Substitutions in a minibinder against an MD-2-related lipid-recognition protein

Target, an MD-2-related lipid-recognition domain-containing protein from Pteriomorphia, possibly a single domain of it: MYRVICIVLMIAFASAQSKLYYEEKERDTIDDETEALMKLLTLNAVPERYRPLQYFQKIGMDIGGRVKSFSWSKCGGSLAEITDMAVTPDPIALPGTLHIQAKGNISATSIDSPLPATLEIKKKAAGVWIKIPCVGDFGSCSYDDFCEILDSVGDCPDPIVSSGLGCNCPFKKGTYNVPSVDIDIPYGFPSGDYNITGTLHYQNQLAACLNLMLTIS

Starting binder, 70 residues: SEPELESLYNRFLELVKNGASILEIIQIIKDVLKAARDAGAPDEDVEYLKFVLVFEAAGSPSGKEQLANQ

Backbone model:
Amino acid sequence: MYRVICIVLMIAFASAQSKLYYEEKERDTIDDETEALMKLLTLNAVPERYRPLQYFQKIGMDIGGRVKSFSWSKCGGSLAEITDMAVTPDPIALPGTLHIQAKGNISATSIDSPLPATLEIKKKAAGVWIKIPCVGDFGSCSYDDFCEILDSVGDCPDPIVSSGLGCNCPFKKGTYNVPSVDIDIPYGFPSGDYNITGTLHYQNQLAACLNLMLTIS
Amino acid sequence: SEPELESLYNRFLELVKNGASILEIIQIIKDVLKAARDAGAPDEDVEYLKFVLVFEAAGSPSGKEQLANQ
Repeated sequence: MYRVICIVLMIAFASAQSKLYYEEKERDTIDDETEALMKLLTLNAVPERYRPLQYFQKIGMDIGGRVKSFSWSKCGGSLAEITDMAVTPDPIALPGTLHIQAKGNISATSIDSPLPATLEIKKKAAGVWIKIPCVGDFGSCSYDDFCEILDSVGDCPDPIVSSGLGCNCPFKKGTYNVPSVDIDIPYGFPSGDYNITGTLHYQNQLAACLNLMLTIS
Repeated sequence: SEPELESLYNRFLELVKNGASILEIIQIIKDVLKAARDAGAPDEDVEYLKFVLVFEAAGSPSGKEQLANQ
């Protein structure tokens, strides 16, 4: 009885001290910049996956509605490549629907889990390419397994199914021609020039690399 | 592009990667922002840089540990 009462009192006291200390420290040391950082660090809620965009709007950044230019290139990878890609309309309107068609090759017998992925997003600011950090899975992030991301996607678009590629691992050796797939982009993005690089790794080698260059205005 | 601004930005990335102290991080952030203003960057670019630099520093394991110790 006494040990249980003492344990409960110690837990309650420690909780009260922790809460009191936390609240005092936040109030006494928080300035506008620290408060903004703390708000960004708490962007964990599911509806908040777009929180970085809302933050940019809050600080008055210009949000573009058009992709003025767009280009793509291969940047390596020995197991899979995009051989042709077209994105329409040109210019692309944001928010809006993109129409993407692509051709590609998978030269490995199969590509499967684990499939580490990286995304690096750079935006030009003051004449310099500045990396957008990873915040709440938005920005320049690394993903342990791209196959798990694909498994969380809903229905596979019919053009991807009819091509024989599918939306889930494993991806098998072959040449694929994916007819136009519609992708809805529900938001605009900060105006400027973007340099985006995506990679996939399989069995410790670079499986695929794609670079995108675009300007949003 | 301004070579000085790019050099300072790259130094910032190295300091964050290497777990530099919070004071070093704050100083290099100020240096980057000053270099951007001196290069004629509009206020919105300076605010964008400020946001990106703060998030890069705060998002790293070393940066979070050092910020928590302040």

The target site spans helices bearing Leu37, Leu41, Tyr55 and Phe56, strands bearing Lys123, Ala125, Val128, Ile130 and Lys131, and nearby loops. Every structure and binding outcome here is computed, and none is measured. Each variant is built from and compared with the template, the best design so far. Residues are the binder's unless assigned to the target.

What follows from Phe55 to Asp, where the original ring in helix 3 lies against target Pro133 and Val135?

Prediction: The substitution is predicted to impair binding and is dropped. No reliable bound arrangement emerges, probably because a short, charged side chain suits this nonpolar patch poorly.

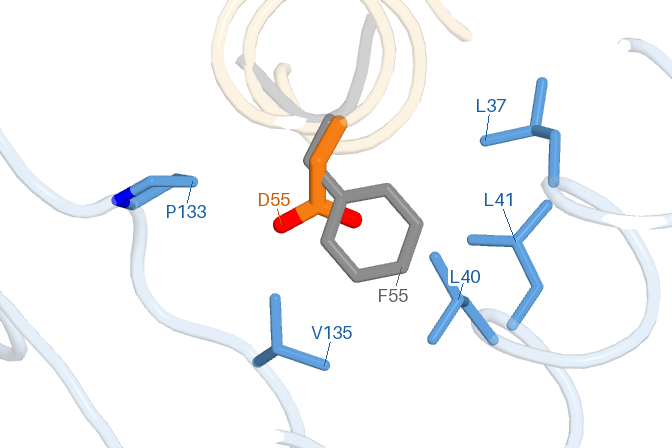
Phe55 to Asp overlaid on the template's pose, with the old side chain gray, the new one orange and target residues, including Pro133 and Val135, blue. Here and below, any dashes link polar atoms that lie close in one sampled model; only those that persist from model to model count as bonds in the text.

In helix 3, Tyr48 touches target Phe56, Met61, Lys123 and Ala125, while Leu49 touches target Ala125 and Ile130. How does Tyr48 to Phe with Leu49 to Ile fare?

Prediction: Predicted affinity increases greatly, and this variant becomes the template. Phe48 keeps the tyrosine's partners and adds target Ile132, Ile49 retains only target Ala125, and Glu47 gains target Ile59. Removing a hydroxyl from a mostly hydrophobic pocket may help, but neither substitution is tested alone.

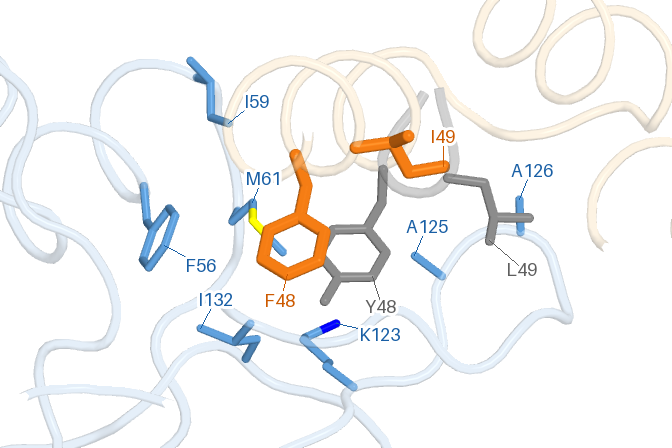
Tyr48 to Phe and Leu49 to Ile, with target Phe56, Met61, Ala125 and Ile132.

Glu6 in helix 1 rests on target Val128, and Ala57 in helix 3 grazes target Leu41. What do Glu6 to Phe and Ala57 to Phe do together?

Prediction: The pair is predicted to be advantageous and is carried forward. Phe6 lies against target Val128, and Phe57 against target Leu41, which gains binder Val54 and loses binder Ile22. Phe48 also reaches target Ile130. Either new ring may help by covering nonpolar surface.

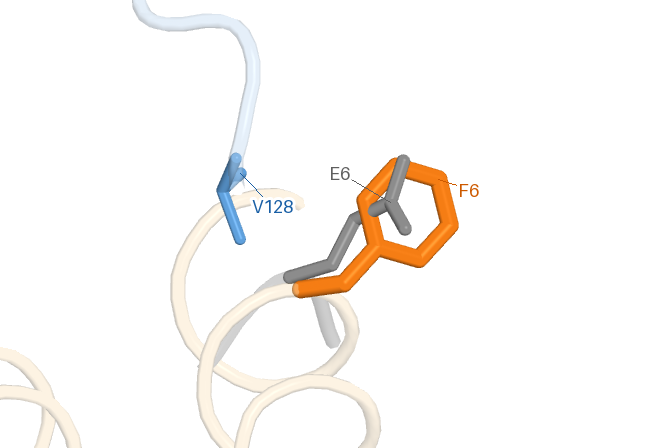
Glu6 to Phe, beside target Val128.

Ile29 in helix 2 contacts target Leu37, and Phe48 now sits among target Phe56, Met61, Lys123, Ala125, Ile130 and Ile132. What about Ile29 to Ser with Phe48 to Arg?

Prediction: This is a far poorer predicted binder, so the template stands. The complex cannot be modelled with confidence. Burying a positive charge near target Lys123 is a plausible cause, though losing the isoleucine may contribute.

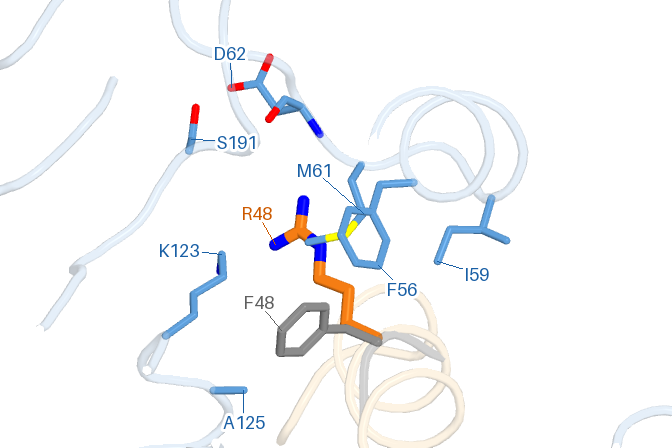
Phe48 to Arg overlaid on the template's pose, near target Phe56, Met61 and Lys123.

How does Phe48 to Val alone fare in that same pocket?

Prediction: Predicted affinity decreases sharply, and Phe48 stays. Valine only brushes target Phe56, Met61 and Lys123, while Glu2 loses target Gly127. Hydrophobicity alone seems insufficient without the ring's reach.

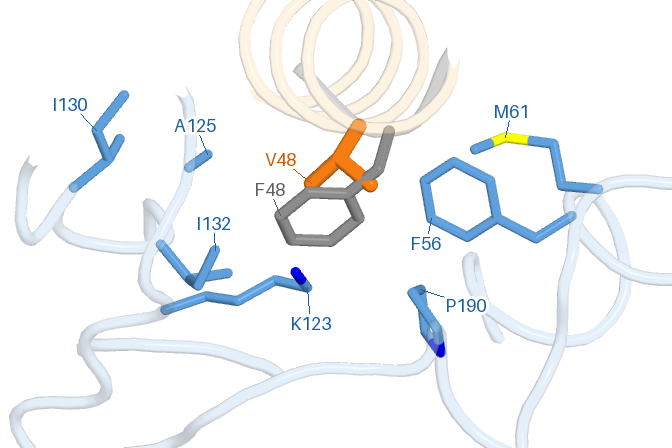
Phe48 to Val, among target Phe56, Met61, Lys123 and Ile132.

Glu44 in helix 3 lightly touches target Gly60 and Met61. What is the effect of Glu44 to Arg?

Prediction: The charge reversal is predicted to be damaging and is not kept. Arg44 skims target Ile59, Gly60 and Met61, Phe55 gains target Tyr50, and Phe48 loses target Ile130. These shifts do not clearly explain the result.

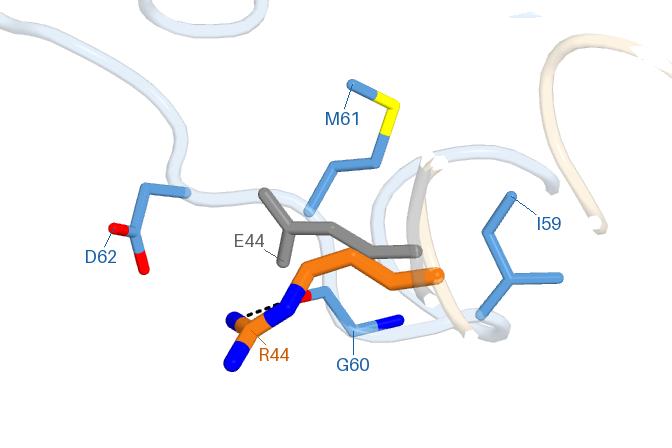
Glu44 to Arg, near target Ile59, Gly60, Met61 and Asp62.

Lys30 in helix 2 forms a salt bridge with target Asp31, hydrogen-bonds to target Thr34 and touches target Glu33 and Leu37. What if Lys30 to His accompanies Phe48 to Thr in the pocket?

Prediction: The pair is predicted to impair binding severely and is discarded. No dependable pose results. A small polar residue probably underfills the pocket, and histidine may not replace lysine's interactions, but the effects cannot be separated.

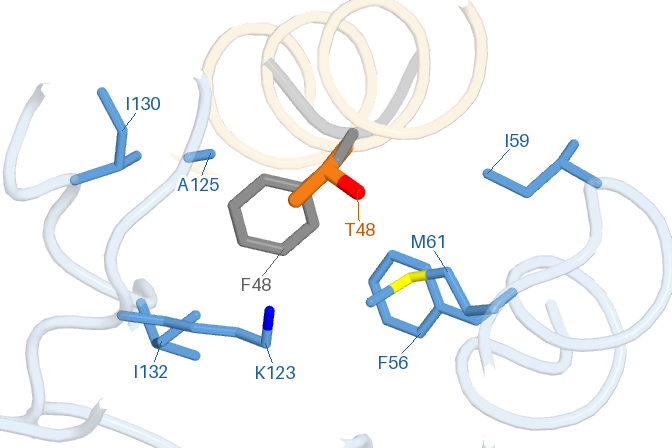
Phe48 to Thr, among target Phe56, Met61, Lys123 and Ile130.

Val52 in helix 3 presses against target Ile130 and Pro133. How does Val52 to Ala compare?

Prediction: Alanine is predicted to improve binding and joins the template. It only grazes target Ile130, Lys131 and Pro133, yet Phe51 gains target Pro133, Phe55 gains target Tyr50, and Glu56 now rests against target Lys131. A smaller side chain may let its neighbours settle closer.

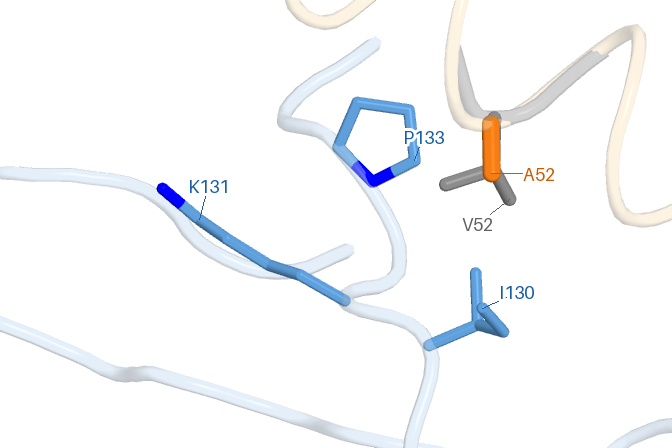
Val52 to Ala, facing target Ile130, Lys131 and Pro133.

Leu67 in helix 4 contacts target Leu41. What does Leu67 to Phe do?

Prediction: Predicted affinity is essentially unchanged, and Leu67 stays. The ring touches target Leu41 and Thr42, suggesting that there is room here but little to gain.

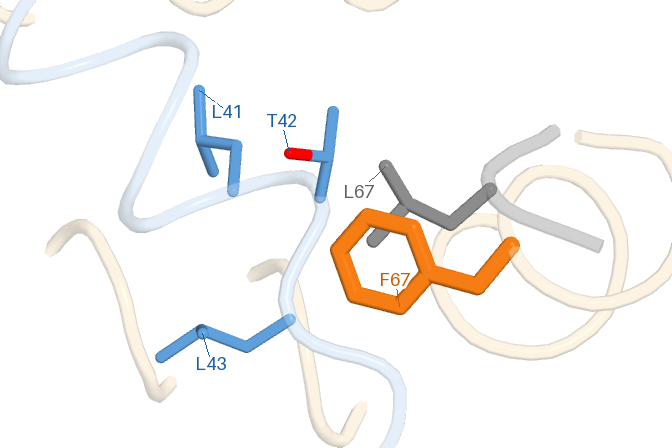
Leu67 to Phe, near target Leu41, Thr42 and Leu43.

Tyr9 in helix 1 lies on target Ile130 and hydrogen-bonds to the backbone of target Lys131, with which Glu56 in helix 3 makes nonpolar contact and a salt bridge. What about Tyr9 to Gln with Glu56 to Asp?

Prediction: The variant is a poorer predicted binder and is set aside. Gln9 bonds to the backbone of target Trp129 instead, Asp56 keeps only the salt bridge, and Phe6 loses target Val128. Reduced nonpolar contact along the strand, from either substitution, is the likely cost.

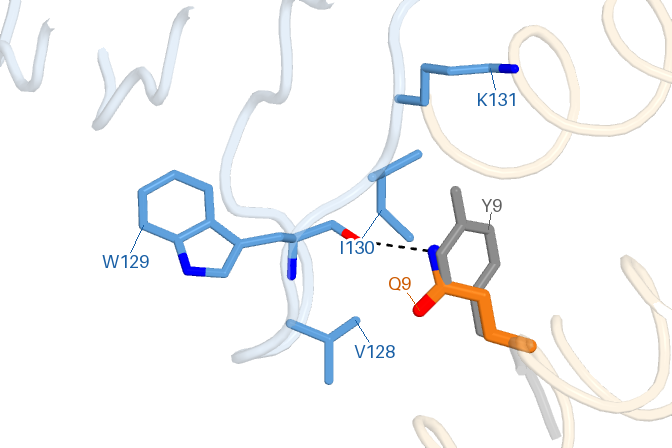
Tyr9 to Gln, along target Val128, Trp129, Ile130 and Lys131.

Ile26 in helix 2 meets target Thr34, Leu37, Met38 and Leu41. How does Ile26 to Met fare?

Prediction: It is predicted to be tolerated, without displacing the template. Met26 keeps target Leu37 and Met38, while Lys30 loses target Leu37. The remaining hydrophobic contact apparently suffices.

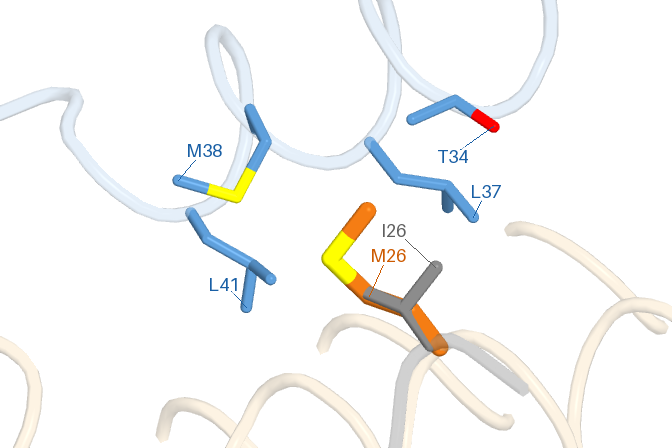
Ile26 to Met, against target Thr34, Leu37, Met38 and Leu41.

And Ile26 to Leu, against that same target helix?

Prediction: Predicted affinity holds about level, and Ile26 remains. Leu26 touches target Leu37, Met38 and Leu41, while Phe55 loses target Tyr50. This surface seems to accept several nonpolar shapes.

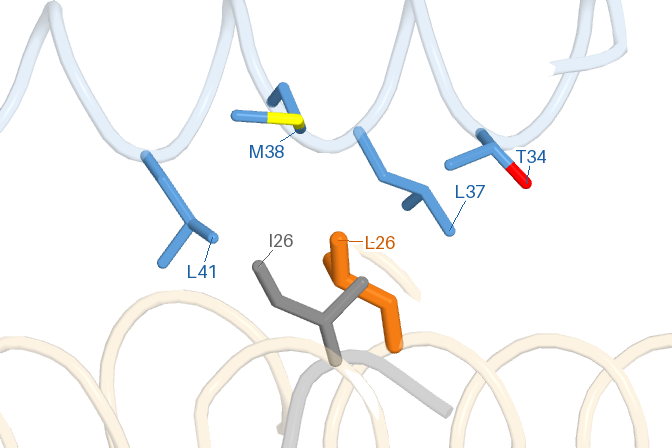
Ile26 to Leu, against target Thr34, Leu37, Met38 and Leu41.

Phe51 in helix 3 contacts target Pro52, Tyr55, Phe56 and Pro133, and Ala52 skims target Ile130, Lys131 and Pro133. What follows from Phe51 to Leu with Ala52 to Ser?

Prediction: This is a comparable predicted binder, and the template is retained. Leu51 lies against target Leu40 and Tyr55, and Ser52 keeps alanine's light contacts. Leucine may find alternative packing while serine stays small enough.

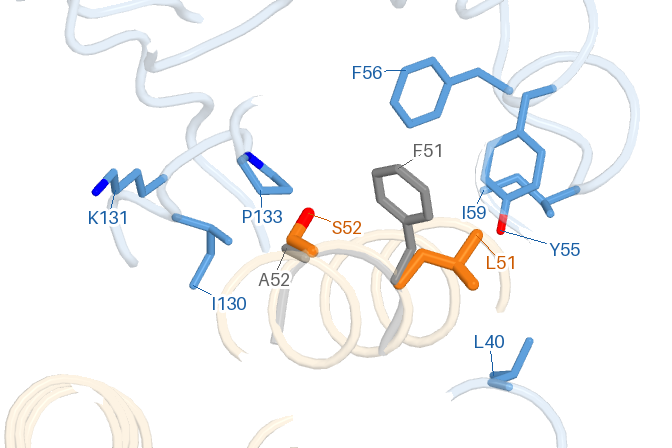
Phe51 to Leu and Ala52 to Ser, with target Leu40, Tyr55, Ile130 and Pro133.

Phe48 fills its pocket, and Ile49 now touches target Ala125 and Ile130. What do Phe48 to Ile and Ile49 to Ala do?

Prediction: Together they are predicted to be highly damaging, and neither is kept. Ile48 retains only target Phe56, Met61 and Lys123, and Ala49 scarcely reaches target Ile130. Ile26 loses target Leu37, and Glu56 loses its packing against target Lys131. Both smaller side chains probably leave gaps.

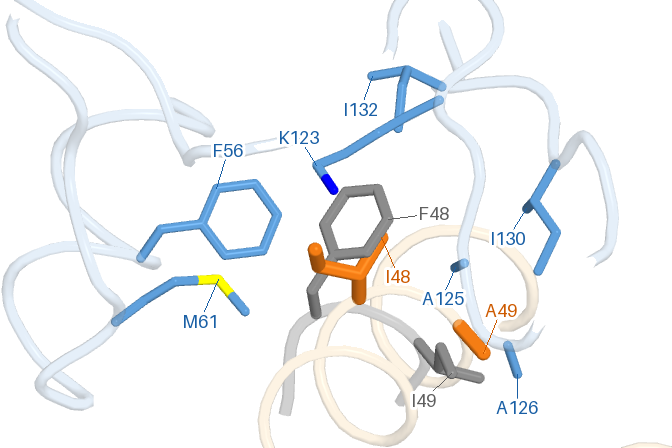
Phe48 to Ile and Ile49 to Ala, with target Phe56, Met61, Ala125 and Ile130.

Leu53 in helix 3 brushes target Ile130, and Leu67 rests on target Leu41. How does Leu53 to Phe with Leu67 to Ile compare?

Prediction: Predicted affinity hardly moves, so the template stands. Phe53 engages target Ile130 and Ile67 keeps target Leu41, but packing is lost between Phe51 and target Pro52 and between Glu56 and target Lys131. Gains and losses may cancel.

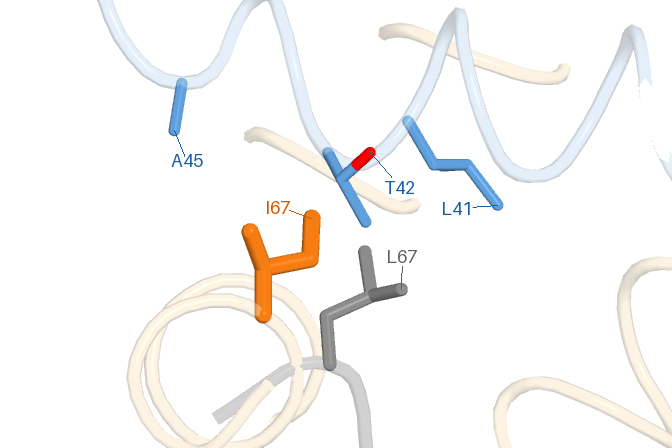
Leu67 to Ile, near target Leu41, Thr42 and Ala45.

Glu2 in helix 1 contacts target Gly127, and Leu33 in helix 2 grazes target Glu33. What about Glu2 to His with Leu33 to Pro?

Prediction: The pair is predicted to be tolerated but is not adopted. His2 skims target Ala126 and Val128, and Pro33 makes no consistent contact. Ile26 loses target Thr34 and Leu41, and Ile29 loses target Leu37. The contacts do not explain this tolerance, especially as proline usually disrupts helices.

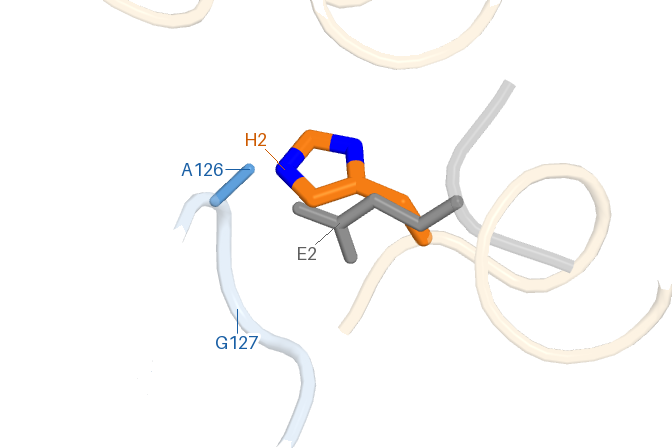
Glu2 to His, beside target Ala126 and Gly127.

The best design, a far better predicted binder than the start, carries Glu6 to Phe, Tyr48 to Phe, Leu49 to Ile, Val52 to Ala and Ala57 to Phe: SEPELFSLYNRFLELVKNGASILEIIQIIKDVLKAARDAGAPDEDVEFIKFALVFEFAGSPSGKEQLANQ

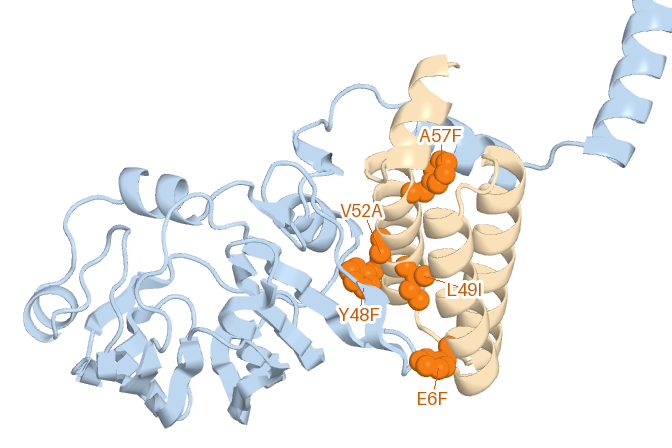
The final complex, with the target pale blue, the binder pale orange and side chains that differ from the start as orange spheres.

The predictions favor a largely hydrophobic interface centred on helix 3. They favor phenylalanine at binder position 48, reaching from target Phe56 to target Ile132, a small residue at 52, and Phe55 against target Pro133 and Val135. Ile49, Phe6 and Phe57 belong to the favored design, and Tyr9, Glu56, Ile29 and Lys30 appear worth keeping, though all this evidence comes from paired substitutions. Binder positions 26 and 67 accept several nonpolar side chains, and 51 accepts leucine alongside Ser52. The predictions disfavor small or charged replacements at 48, aspartate at 55 and arginine at 44.